# Nanobody mutations against a Sphingobium KTSC domain protein

The target is a KTSC domain-containing protein from Sphingobium. The site comprises its N-terminal strand and neighbouring helices and loops.

Target sequence: MIERVTFDDEAHTLCISFRQTGKYLYYDVPAIIFDELCKAVSVGTFFNEQIRGRFACRRDPERRHFGPTD

Starting binder, a 124-residue nanobody (VHH): EVQLVESGGGLVQPGGSLRLSCAASGFSFSNYYAIGWVRRAPGKGEELVARLETSSGSTSYADSVKGRFTISADISKNTAYLQMNSLRVEDTAVYYCAKYTVDDGGTRTLRIYWGQGTLVTVSS

Modelled complex:
């Protein structure tokens, strides 16, 4: 479950914080993706269909959370 | 700090009804963008059940619950409701309340506040 999404317009970077799995950075993300995410009926569905697996992704160094890979 | 407290879950027979409530405690947010109910059935991912946009009053529902479930809210009390009628076994899940905010300040931020979840079991 997503708790927070931040978008850096200059770096084109999304940071997604999940309730139980921690923080992930997504690179080279167009600003329109963030705008559409905020308008989405289902934020989780939008993430799975439009973001997950479509952008280069790294885990944020703050790793105390339960992650999908960790 | 904002806390969301869900209530109203329980065991019900098919065809029955339940009303879920989600009350905010702590500080009031004046800028709620939307309120939603999301469920997770055993062994399944999250599914949006219902969403209410607070400024327009616009509602959206999963196809599987249309005509049976109704989302409502009392924004002045920071409380959302989900009326669930004609319940089916496949509605069995943990139901989470969500409140959505967007901050357009220096860093653009979408925040989603989640409750603890309330279990709804539909079984004959």
């Amino acid at each position: 479950m997503i708790e927070r999404v931040t978008f850096d317009d200059e770096a084109h970077t999304l940071c997604i914080s999940f309730r139980q799995t921690g923080k992930y950075l997504y690179y080279d993300v167009p600003a329109i993706i963030f705008d559409e995410l905020c308008k989405a009926v289902s934020v989780g569905t939008f993430f799975n269909e439009q973001i997950r697996g479509r952008f280069a992704c790294r885990r944020d160094p703050e790793r105390r959370h339960f992650g999908p890979t960790d | 700090e904002v806390q969301l407290v869900e209530s109203g879950g329980g065991l019900v027979q098919p065809g029955g009804s339940l009303r879920l409530s989600c009350a905010a405690s702590g500080f009031s947010f004046s800028n709620y963008y939307a309120i939603g109910w999301v469920r997770r059935a055993p062994g399944k991912g999250e599914e949006l059940v219902a969403r209410l946009e607070t400024s327009s009053g616009s509602t959206s529902y999963a196809d599987s619950v249309k005509g049976r479930f109704t989302i409502s809210a009392d924004i002045s009390k920071n409380t959302a409701y989900l009326q669930m009628n004609s319940l089916r076994v496949e509605d069995t899940a943990v139901y989470y309340c969500a409140k959505y905010t967007v901050d357009d300040g220096g860093t653009r931020t979408l925040r989603i506040y989640w409750g603890q979840g309330t279990l709804v079991t539909v079984s004959s």

Numbering runs sequentially along each chain and follows no antibody scheme. All structures are computed, and each outcome comes from comparing predicted interfaces, with nothing measured. Every trial modifies the current lead, the best design so far.

## Trial 1

Binder R111, in CDR3, lies against the like-charged target R4. How should R111E rank against the starting design?

About level in predicted binding, so it is not carried forward. E111 forms a salt bridge with R4, but the attraction apparently brings little net benefit.

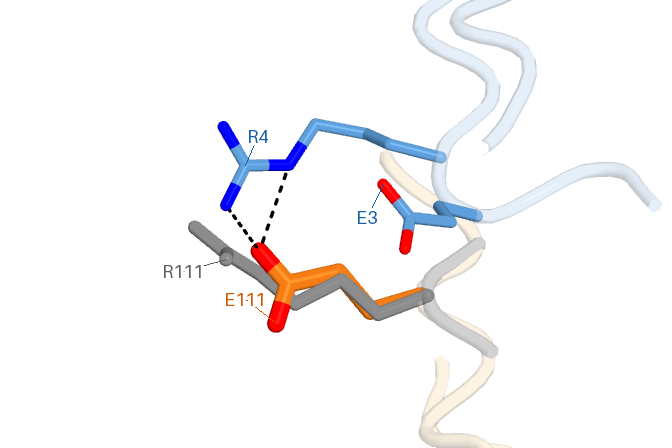
R111E beside target E3 and R4, with the old side chain gray, the new one orange and target residues blue. Throughout, dashed lines are the polar contacts of just the one model drawn; a bond that most other predictions lack is treated as absent in the text.

## Trial 2

Binder Y100, in CDR3, rests against target V43. Keep or toss Y100L?

Toss; predicted binding worsens. L100 makes no steady target contact, probably because leucine lacks the ring's reach. Elsewhere, binder R51 gains a hydrogen bond to the target C38 backbone, and binder E46 leaves target M1.

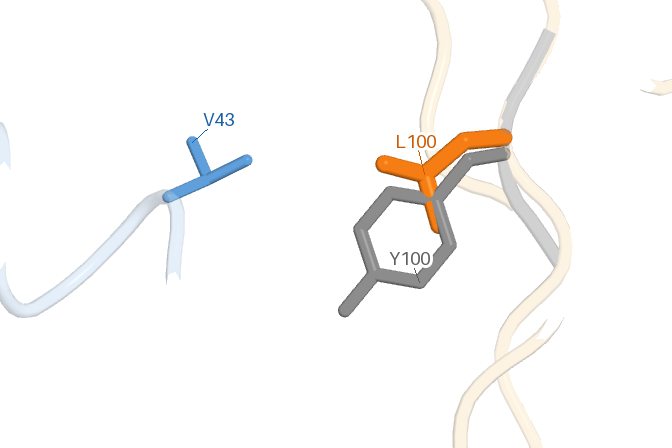
Y100L with target V43.

## Trial 3

In CDR3, Y100 touches target V43, R111 touches target R4, and D104 has no steady partner. How do Y100E, D104R and R111E together affect the favourability of binding?

It is predicted to go down, and the current lead stays. E100 only grazes V43, R104 has no steady contact, and E111 pairs with R4. Since R111E alone is neutral, a charge beside nonpolar V43 is a plausible cause, though not an isolated one.

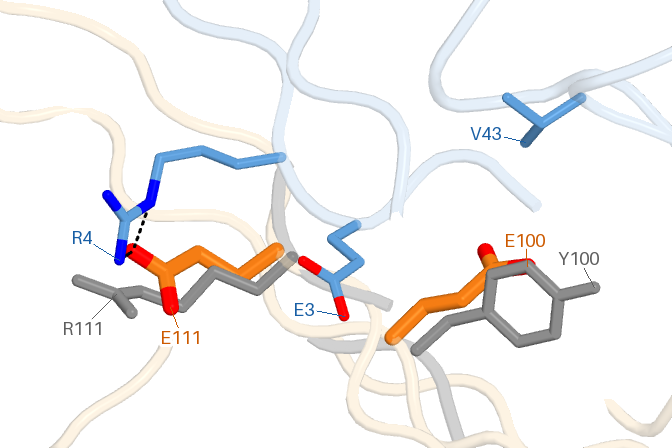
R111E and Y100E with target E3, R4 and V43.

## Trial 4

CDR1 residue Y33 hydrogen-bonds to the target C38 backbone. In CDR3, R108 pairs backbones with target F7, touches F34 and forms salt bridges with D9 and D35, while binder T109 meets target R4 and T6. Would Y33R, R108I and T109D make the complex more or less stable?

Far less stable, by prediction, so all are dropped. No reliable pose emerges. Isoleucine cannot form salt bridges, which may matter, but any of these mutations could contribute.

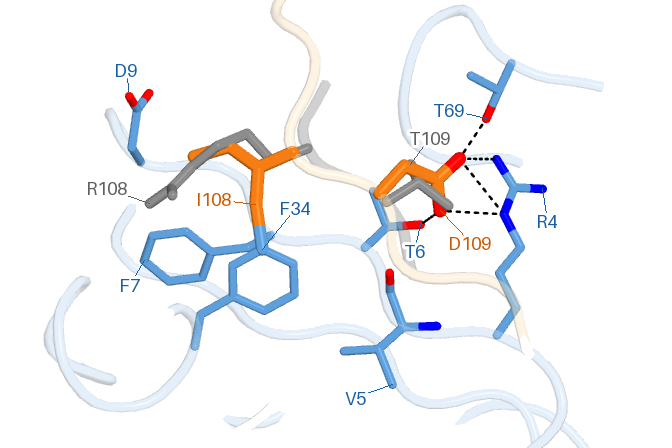
R108I and T109D with target residues including R4, T6, F7, D9 and F34.

## Trial 5

Binder I112, in CDR3, nestles among target I2, E3 and V43, and its backbone hydrogen-bonds to that of E3. Before I112F goes on an order sheet, does it hurt binding?

Yes, predicted binding suffers greatly, and isoleucine stays. The binder cannot be placed with confidence, suggesting that the rigid ring fits this spot poorly.

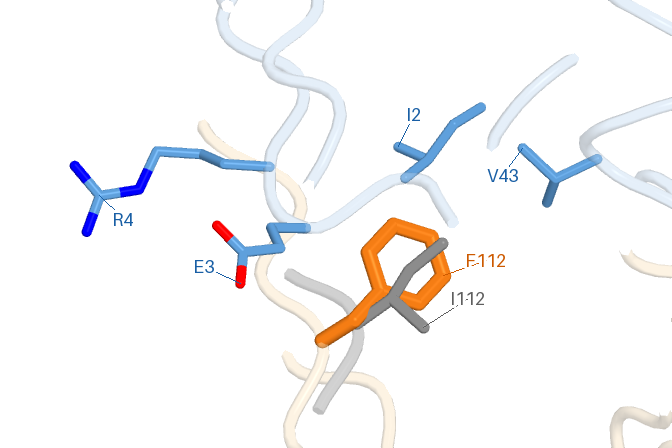
I112F with target I2, E3, R4 and V43.

## Trial 6

T54 in CDR2 and D103 and D104 in CDR3 make no steady target contact. What impact do T54L, D103Y and D104R have on binding strength?

Predicted strength increases, and this variant becomes the current lead. None of the new residues contacts the target steadily. Binder R111 gains a hydrogen bond to the target E3 backbone, while binder L110 loses its packing against target V5. These contacts do not clearly explain the gain, though shedding negative charge may suit a site with several acidic residues.

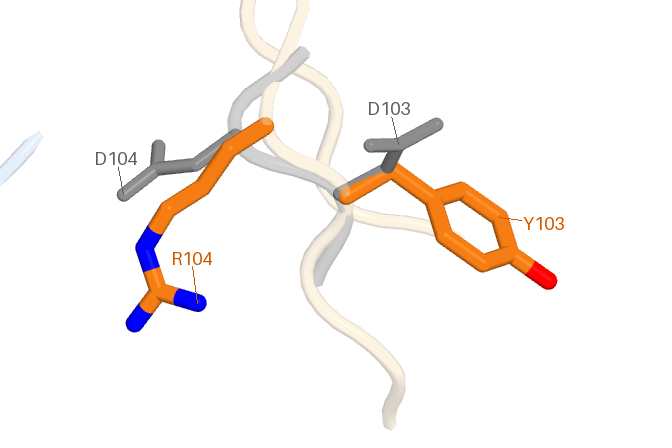
D103Y and D104R, with no target residue near enough to draw.

## Trial 7

Binder Y33 touches target C38 and K39, binder R108 pairs with target D9 and D35, and binder R111 meets target E3 and R4. Where does a variant with Y33V, R108K and R111Y rank?

Below the current lead in predicted binding, so it is set aside. V33 loses contact, K108 keeps D9 but releases D35, and Y111 touches R4 without bonding to E3. Binder R104 picks up D35 and L110 regains target V5, but binder T109 and G115 lose target T6 and R19, respectively. The losses may outweigh the gains, with no single mutation clearly responsible.

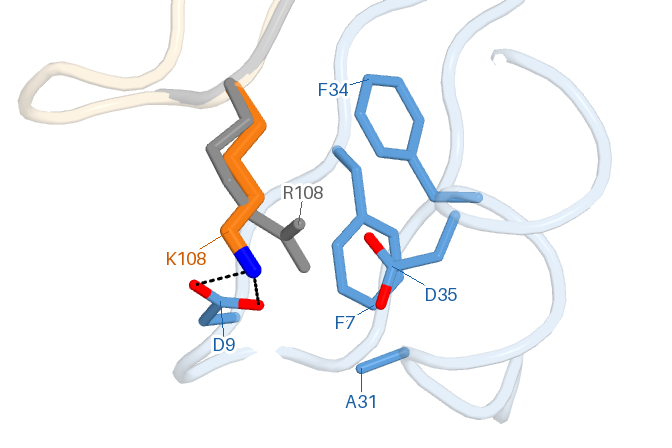
R108K with target F7, D9, A31, F34 and D35.

## Trial 8

CDR2 residue E53 just brushes target K39, and binder I112 sits among target I2, E3 and V43. Keep or toss E53D with I112F?

Toss; modelled binding is far worse, and the pose is uncertain. I112F did similar damage alone, so it probably suffices to explain this result.

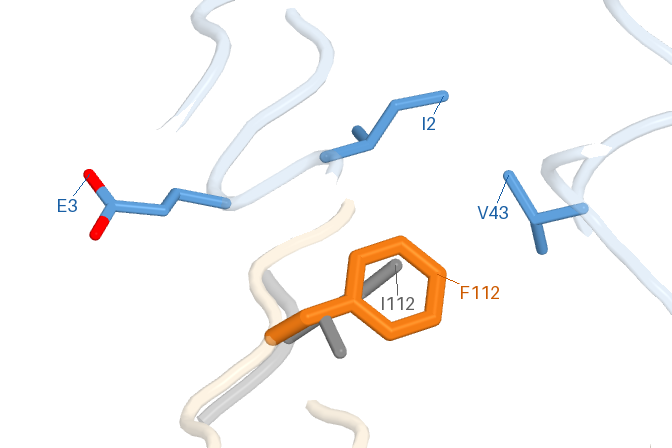
I112F with target I2, E3 and V43.

## Trial 9

Binder I112 occupies the space beside target I2, E3 and V43. How does I112A affect the favourability of binding?

It falls sharply in the prediction, and the mutation is rejected. No dependable pose remains. Alanine probably leaves the space underfilled; together with I112F, this suggests that being nonpolar is not enough.

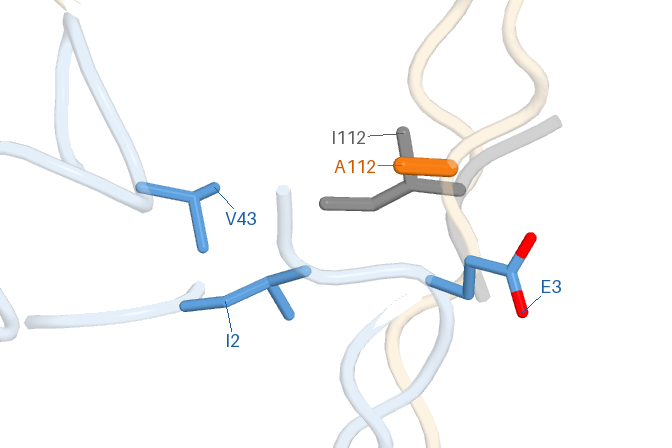
I112A with target I2, E3 and V43.

## Trial 10

Binder Y100 meets target V43, binder R108 pairs with target D9 and D35, and binder R111 contacts target E3 and R4. Would Y100K, R108W and R111F make the complex more or less stable?

Much less stable, as computed, so the current lead stands. The new contacts cannot be read reliably. Charge near V43 and a bulky, neutral ring near the aspartates are both possible causes.

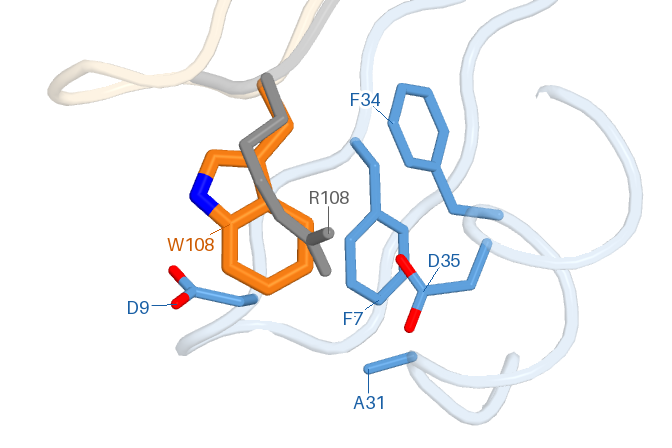
R108W with target F7, D9, A31, F34 and D35.

## Trial 11

Along CDR3, T109 touches target R4 and T6, L110 lies against target F34, C38 and V43, and I112 meets target I2, E3 and V43. Would ordering T109W, L110D and I112N together cost any binding?

Yes, a great deal by prediction, and none is kept. There is no trustworthy pose. Polar groups at 110 and 112 would likely give up water without finding good partners on this largely nonpolar surface, though T109W may also contribute.

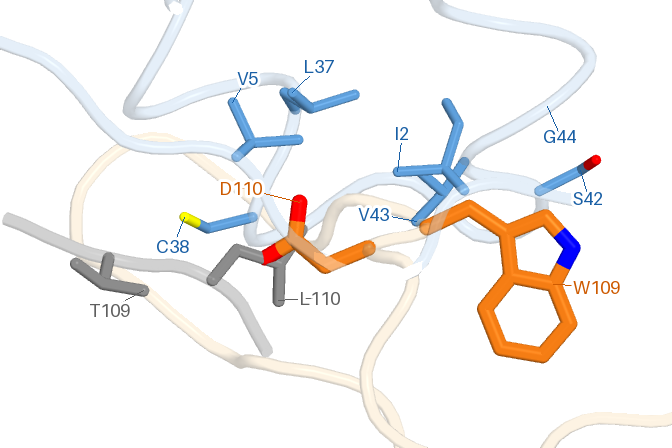
L110D and T109W laid onto the current lead's pose, with target residues including I2, V5, L37, C38 and V43.

## Trial 12

Binder R111 touches target R4 and bonds to the E3 backbone, while binder I112 contacts target I2, E3 and V43. What do R111N and I112Y do to binding strength?

Predicted strength decreases steeply, and the pair is discarded. The binder's placement is unresolved. Tyrosine probably shares phenylalanine's poor fit, but the effect of R111N cannot be separated.

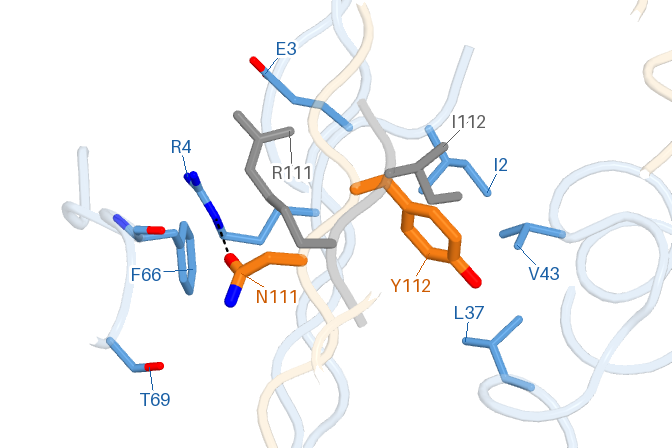
I112Y and R111N with target residues including I2, E3, R4 and V43.

## Trial 13

Binder Y100 leans on target V43, and binder R108 pairs with target D9 and D35. How should Y100H with R108K rank?

Below the current lead in modelled binding, so neither is adopted. H100 scarcely reaches V43, K108 keeps D9 but loses D35, and binder R51 and S60 lose target V41. Weaker contact at 100 is the likely problem, echoing trial 2.

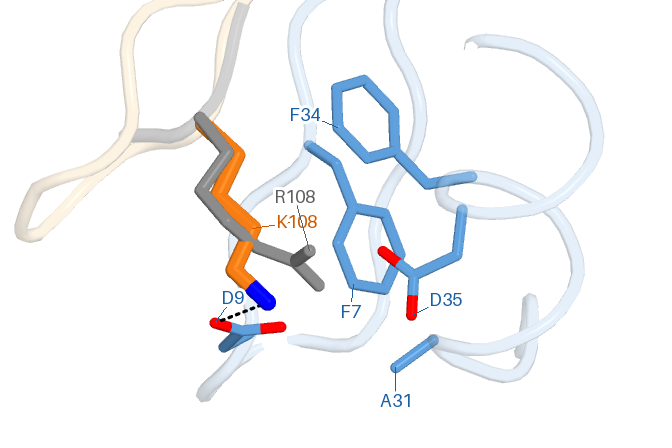
R108K with target F7, D9, A31, F34 and D35.

## Trial 14

CDR2 residue S58 has no steady target contact, while binder R108 engages target F7, D9, F34 and D35. Keep or toss S58T with R108K?

Keep; predicted binding improves, and both join the current lead. T58 makes no steady contact, and K108 retains F7, D9 and F34. Binder R104 takes over the D35 salt bridge, and binder L110 gains target L37. Giving each aspartate its own partner may help, although that arrangement did not rescue trial 7, and neither mutation is tested alone.

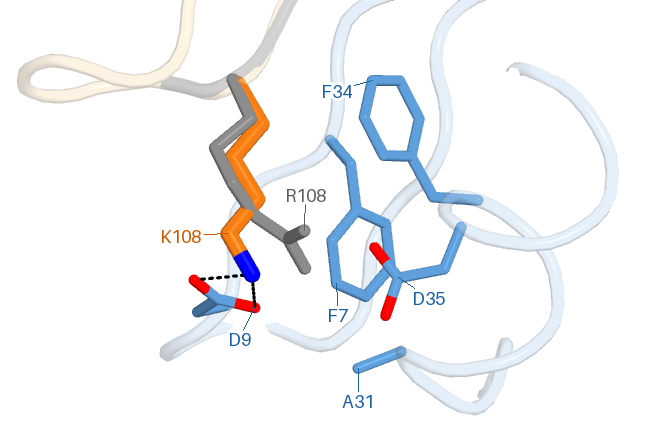
R108K with target F7, D9, A31, F34 and D35.

## Trial 15

Binder Y33 now only skims target C38 and K39. How does Y33H affect the favourability of binding?

It is predicted to go up, and Y33H enters the current lead. H33 has no steady target partner, so the contacts do not explain the improvement.

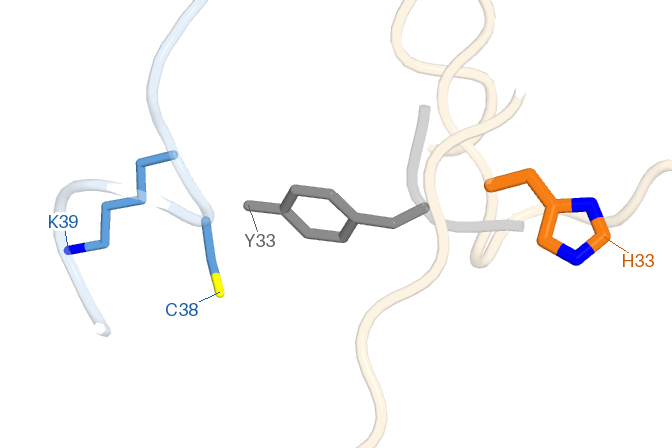
Y33H with target C38 and K39.

## Trial 16

Binder I112 still sits against target I2, E3 and V43. Would I112H make the complex more or less stable?

Far less stable in the prediction, so isoleucine remains. No convincing pose is found. A flat, polar ring presumably cannot replace the branched hydrocarbon's fit.

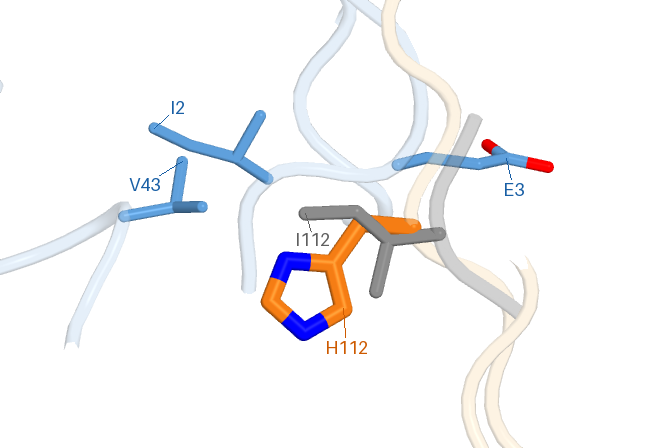
I112H with target I2, E3 and V43.

## Trial 17

Binder L110 pairs backbones with target V5 and touches F34, L37, C38 and V43. Before L110V is ordered, does it hurt binding?

Yes, predicted binding suffers badly, and leucine stays. V110 keeps the backbone bond, F34 and C38, but loses L37 and V43. Binder V102 and R104 also lose target C38 and D35, respectively, while binder T109 gains target R4. Valine seems too short to span this hydrophobic patch.

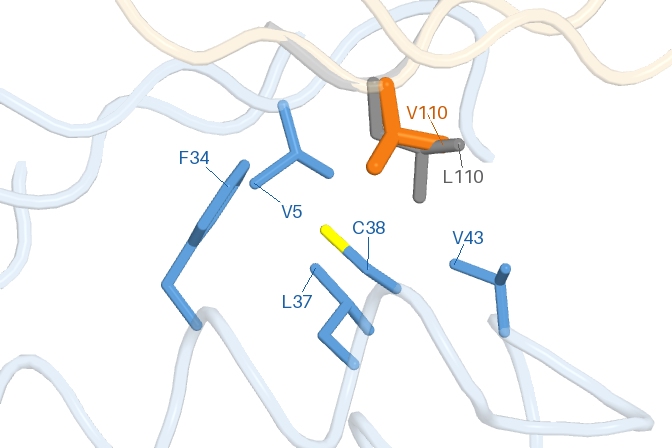
L110V with target V5, F34, L37, C38 and V43.

## What the target wants

The best design comes from trial 15 and carries Y33H, T54L, S58T, D103Y, D104R and R108K. Its predicted binding is far better than the start's, and its interface is modelled with confidence.

Final sequence: EVQLVESGGGLVQPGGSLRLSCAASGFSFSNYHAIGWVRRAPGKGEELVARLELSSGTTSYADSVKGRFTISADISKNTAYLQMNSLRVEDTAVYYCAKYTVYRGGTKTLRIYWGQGTLVTVSS

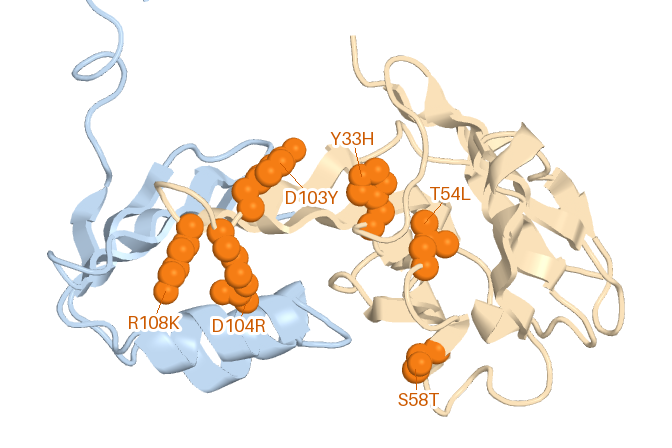
The final complex, with the target pale blue, the binder pale orange and side chains that differ from the start as orange spheres.

The predictions favour a CDR3 that runs along the target's N-terminal strand, with binder positions 108, 110 and 112 hydrogen-bonding backbone to backbone with target F7, V5 and E3. Binder L48, R51 and S60 support it at the loop around target V41, as do binder Y96 and W114 at target M1.

Among side chains, they favour leucine at 110 against target F34, L37, C38 and V43, isoleucine at 112 beside target I2 and V43, and tyrosine at 100 reaching V43. Positive residues appear to suit target D9 and D35, served here by binder K108 and R104. Position 111 tolerates either charge.

The predictions argue against shortening L110, trading I112 for a ring or alanine, and replacing Y100 with a smaller side chain. Charged or polar replacements at these positions also look unfavourable, though most appear only alongside other mutations.